Q: The target is the cyanophage baseplate Pam3 plug gp18 domain-containing protein.

Target sequence: MKRIPLRPVPAQTLSVVLSGQNCQIAVHQKSTGLYLDLELDNAPIVTTVLCHDRVRLVRAAYLGFVGDLAFVDTQGHADPQYQDLGSRFVLAYLEPLEL

Starting binder: GLSLRQIMNKVMKKLGVQMVVKYEVTRNGKTYWVMFFADEDGKFTAILVLTVDKNGLVQRAYLLDVDPNKFTDEDLDDLDKGNEVDLDN

A: All structures and binding outcomes here are predictions from modeled interfaces, not measurements.

Q: The first trial changes the binder's glutamine 18 to glutamate, in a loop, and valine 20 to arginine, in the first strand. What happens?

A: The pair is predicted to weaken binding greatly. Originally, Gln18 grazes target Ser15, Val16 and Val17, while Val20 shares a backbone hydrogen bond with Ser15. The variant cannot be placed reliably on the target, and neither edit can be blamed alone.

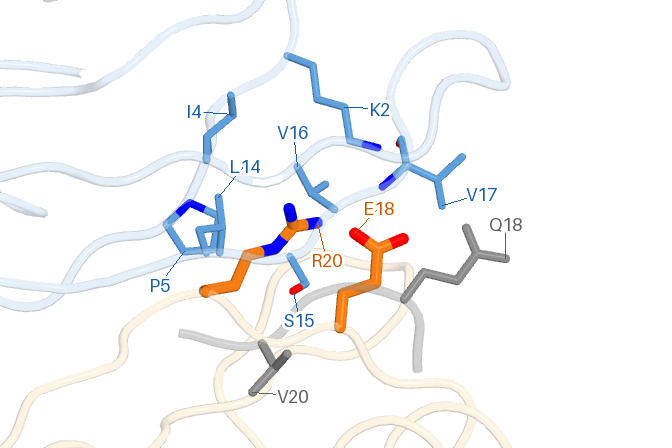
Glutamine 18 to glutamate and valine 20 to arginine, overlaid on the earlier pose near target Ser15, Val16 and Val17, with old side chains gray, new ones orange and target residues blue. These views use one predicted model apiece and draw its polar contacts as dashes; the text follows the consensus of the predictions, so the two can differ.

Q: What about methionine 19 to serine, in the binder's first strand?

A: Predicted binding is about unchanged, and the starting design stays. Met19 rests against target Pro5 and Val16, whereas the shorter serine keeps only Val16, apparently at little cost.

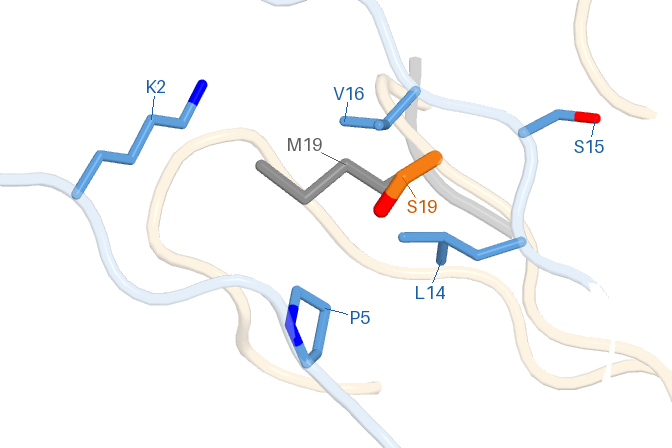
Methionine 19 to serine, near target Pro5 and Val16.

Q: And phenylalanine 44 to methionine, in a binder loop?

A: This is computed to be unfavorable. Phe44 lies against target Pro5, Leu6 and Arg7. Methionine loses Leu6, although binder Val21 gains contact with Pro5. A flexible chain may cover this loop less well than a flat ring.

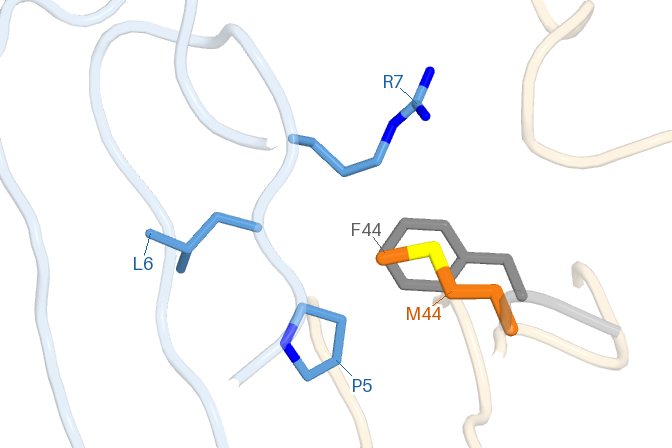
Phenylalanine 44 to methionine, beside target Pro5, Leu6 and Arg7.

Q: How does alanine 38 to methionine fare, in the binder's second strand?

A: It is predicted to weaken binding sharply. Methionine presses against target Pro5, which alanine only brushes, but binder Phe44 loses target Leu6. The added bulk may crowd the ring.

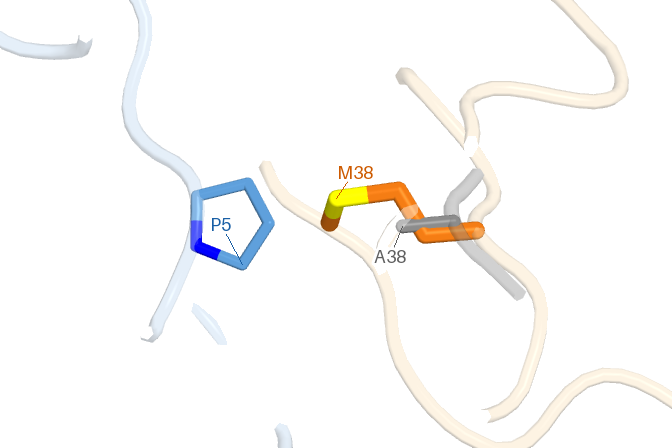
Alanine 38 to methionine, beside target Pro5.

Q: Back in the first strand, what does valine 21 to glutamate do?

A: Much weaker binding is predicted. Val21 sits against target Gln12 and Leu14, while the variant has no dependable bound arrangement. Burying a charge beside leucine is a plausible cause.

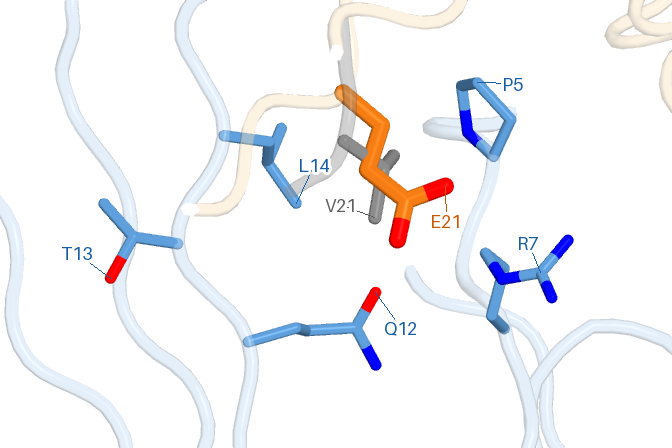
Valine 21 to glutamate, near target Gln12 and Leu14.

Q: What about methionine 19 to isoleucine?

A: It is predicted to strengthen binding greatly, giving the best design so far. Both residues touch target Pro5 and Val16, so the contacts do not explain the gain. Isoleucine's branched side chain favors strands and might steady this one.

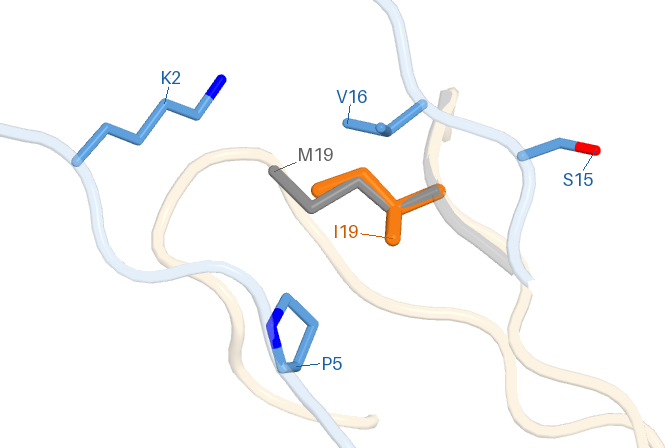
Methionine 19 to isoleucine, near target Pro5 and Val16.

Q: With Ile19 carried forward, what comes of glutamine 18 to lysine plus phenylalanine 71 to aspartate, both in binder loops?

A: Together they are computed to be highly unfavorable. Gln18 skims target residues 15 to 17 and Phe71 skims target Arg7, but neither replacement holds a consistent contact. The binder also shifts, and its Phe44 loses target Leu6. The edits' effects cannot be separated.

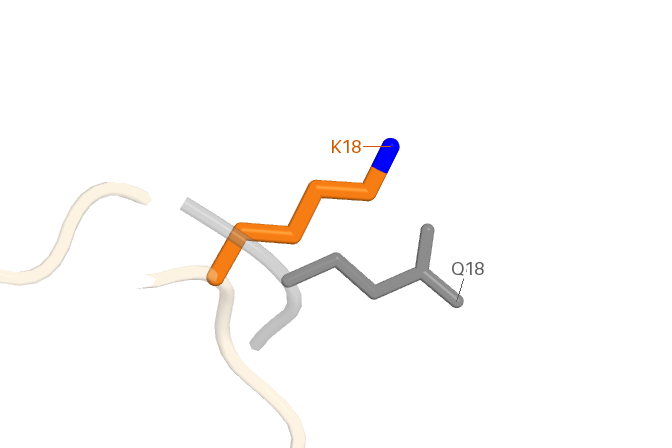
Glutamine 18 to lysine, with the old binder overlaid on the new pose and no target residue close enough to draw.

Q: And glutamine 18 to tyrosine, on its own?

A: That edit is predicted to weaken binding. Tyrosine makes the same faint contacts as glutamine with target Ser15, Val16 and Val17, leaving the decline unexplained.

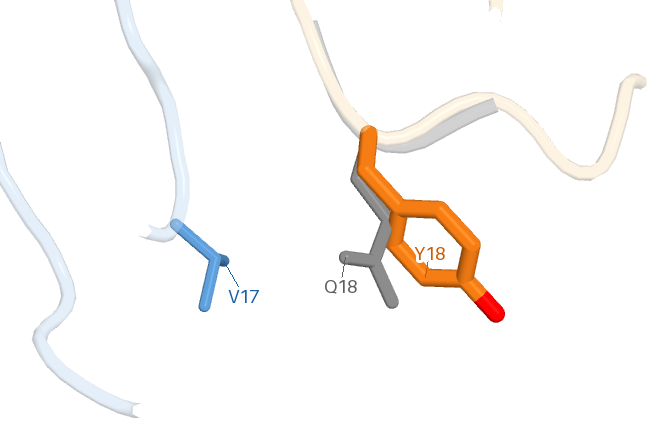
Glutamine 18 to tyrosine, near target Val17.

Q: What does phenylalanine 44 to valine do?

A: It is computed to be strongly unfavorable. Valine seems too short to replace the ring against target Pro5, Leu6 and Arg7, and makes no lasting contact. A new hydrogen bond from binder Pro68's backbone to Arg7 does not compensate.

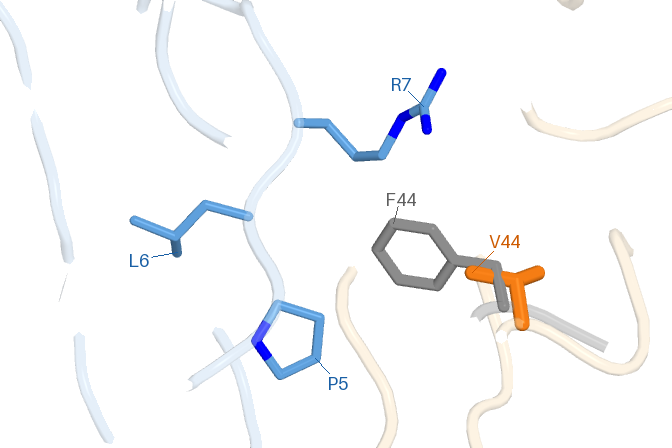
Phenylalanine 44 to valine, with target Pro5, Leu6 and Arg7.

Q: How about alanine 38 to phenylalanine?

A: Binding is predicted to weaken greatly. The new ring meets target Pro5 more fully than alanine does, and binder Pro68 gains a backbone hydrogen bond to target Arg7. However, binder Phe44 loses its hold on Pro5, Leu6 and Arg7, suggesting that the rings compete for space.

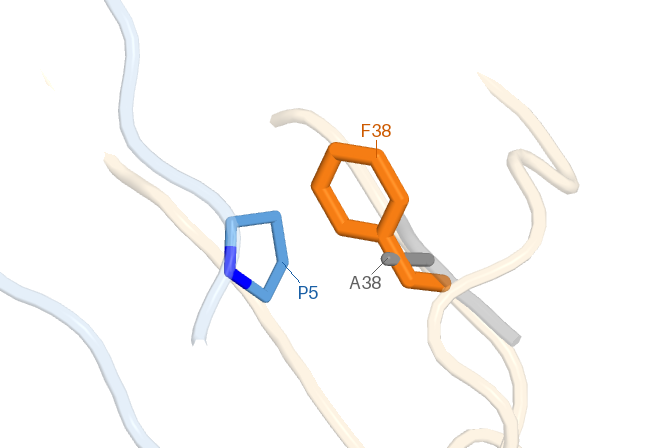
Alanine 38 to phenylalanine, beside target Pro5.

Q: What follows from valine 20 to alanine?

A: This is computed to be favorable, and Ala20 joins Ile19 in the best design so far. The backbone hydrogen bond to target Ser15 persists. The binder's first helix also regains contacts seen at the start: Arg5 hydrogen-bonds to target Asn42, and Met12 meets Ser15. A smaller side chain may let the helix settle closer.

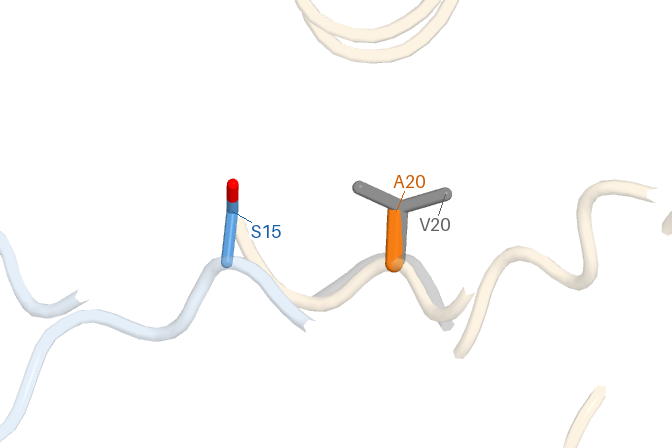
Valine 20 to alanine, beside target Ser15.

Q: With Ala20 present, how does phenylalanine 44 to valine fare?

A: Again, it is predicted to weaken binding severely. The ring's contacts with target Pro5, Leu6 and Arg7 vanish, which probably outweighs a new hydrogen bond between binder Asn9 and target Ser15.

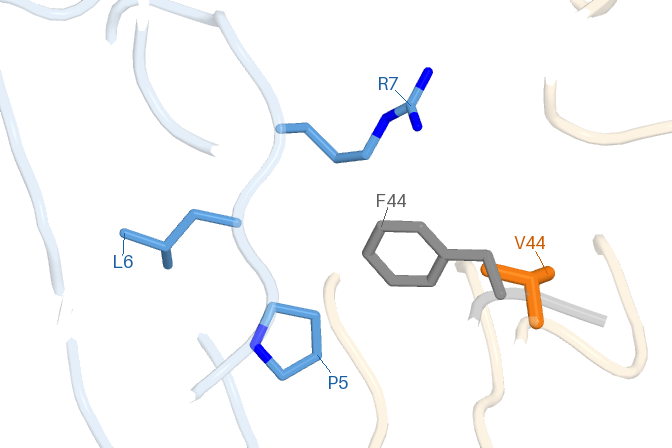
Phenylalanine 44 to valine in the Ala20 design, near target Pro5, Leu6 and Arg7.

Q: What about lysine 22 to tryptophan, in the first strand, with phenylalanine 44 to glutamine?

A: The combination is computed to be very unfavorable. Trp22 keeps lysine's backbone hydrogen bond and packing with target Thr13, and adds Leu14, Ser15 and Gln24. Gln44 trades the ring's packing for a hydrogen bond to target Arg7. Binder Arg5 gains a hydrogen bond to Gln24, while binder Met12 loses Ser15. Harm from removing Phe44 would fit earlier trials, but neither edit is isolated here.

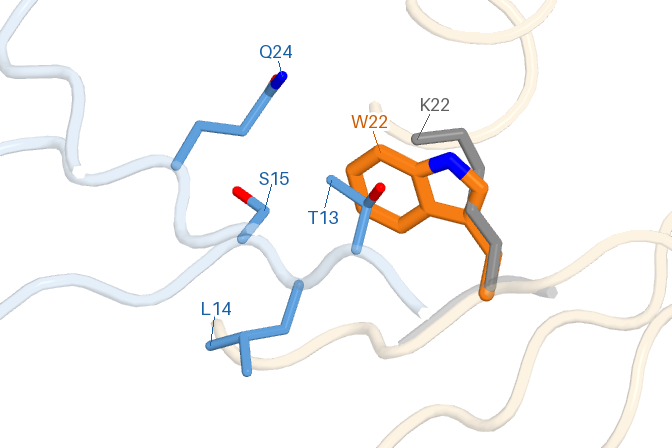
Lysine 22 to tryptophan, near target Thr13, Leu14, Ser15 and Gln24.

Q: And isoleucine 19 to methionine, together with lysine 43 to glutamate in a binder loop?

A: This pair is predicted to strengthen binding, and both edits enter the best design so far. Where Lys43 has no stable contact, Glu43 forms a salt bridge with target Arg3. Met19 retains target Pro5 and Val16 and also reaches Lys2. Binder Asn9 hydrogen-bonds to target Ser15, binder Ala38 settles against Pro5, and binder Asp41's backbone bonds to Arg3. Matching Arg3's positive charge plausibly helps, especially as isoleucine outranks methionine earlier, but Glu43 is not tested alone.

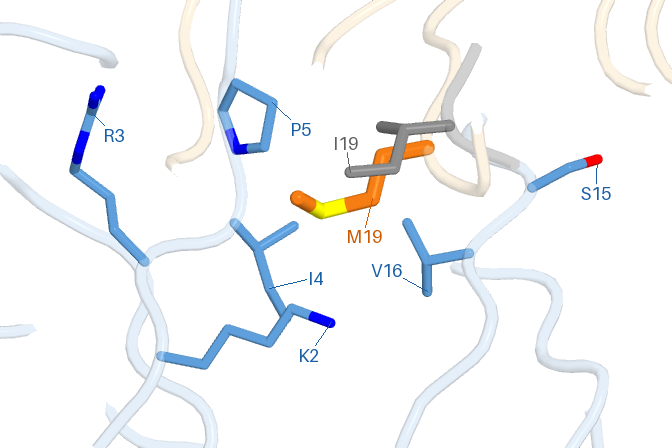
Isoleucine 19 to methionine, near target Lys2, Pro5 and Val16.

Q: What does tyrosine 23 to arginine do, in the binder's first strand?

A: A large weakening of binding is predicted. Tyr23 lies against target Arg7, Val9 and Gln12, whereas arginine keeps only Val9. Losing the ring and bringing a positive charge near Arg7 may both hurt.

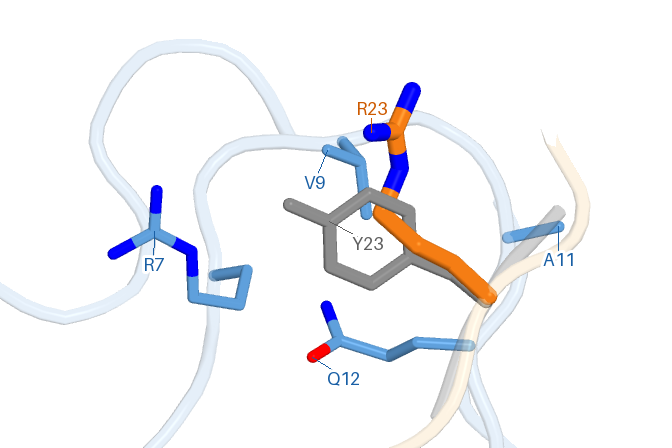
Tyrosine 23 to arginine, near target Arg7, Val9 and Gln12.

Q: How about glutamate 40 to tryptophan, in a binder loop?

A: It is computed to be unfavorable. Glu40 only grazes target Lys2, while tryptophan leans on both Lys2 and Leu18. Yet binder Met19 loses Lys2, and binder Asp41 and Glu43 lose their bonds to target Arg3. The bulky ring may disturb this loop's fit.

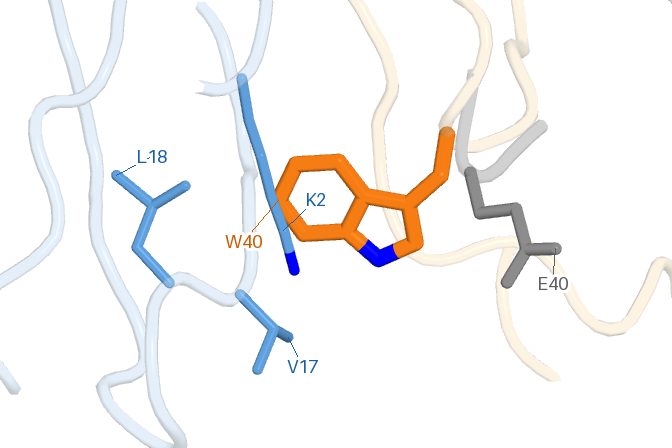
Glutamate 40 to tryptophan, near target Lys2 and Leu18.

Q: Which design ranks best overall?

A: The one carrying valine 20 to alanine and lysine 43 to glutamate, with position 19 back at methionine. Its modeled interface is confident, and its predicted binding is much stronger than the starting design's.

Final binder: GLSLRQIMNKVMKKLGVQMAVKYEVTRNGKTYWVMFFADEDGEFTAILVLTVDKNGLVQRAYLLDVDPNKFTDEDLDDLDKGNEVDLDN

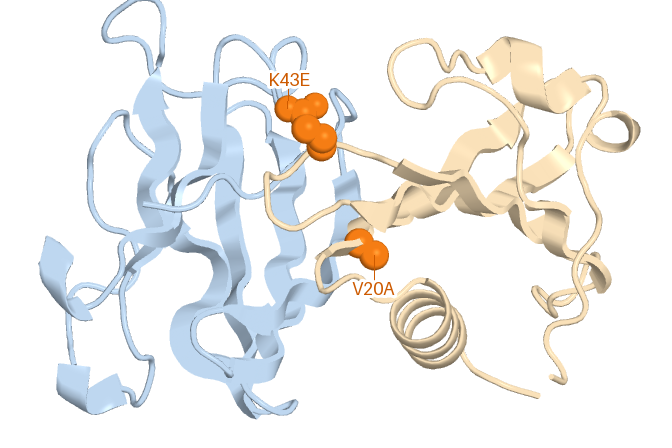
The final complex, with the target pale blue, the binder pale orange and the changed side chains, Ala20 and Glu43, as orange spheres.

Q: What does this target want from a binder?

A: The predictions favor a binder strand that pairs with target Ser15 and Thr13 through the backbone of positions 20 and 22. Along it, they prefer small alanine at 20, nonpolar valine at 21 and aromatic tyrosine at 23. Position 19 is more tolerant, though isoleucine does best as a single edit. The binder's first helix adds support around target Ser15 and Asn42.

Against the target's loop from Lys2 to Arg7, they favor the ring of binder Phe44, a small Ala38 that leaves it room, and probably an acidic residue at 43 facing target Arg3. They disfavor replacing binder Phe44, adding bulk at 38 or 40, and placing tyrosine at 18, glutamate at 21 or arginine at 23. Extra contacts tend not to help when they displace existing ones.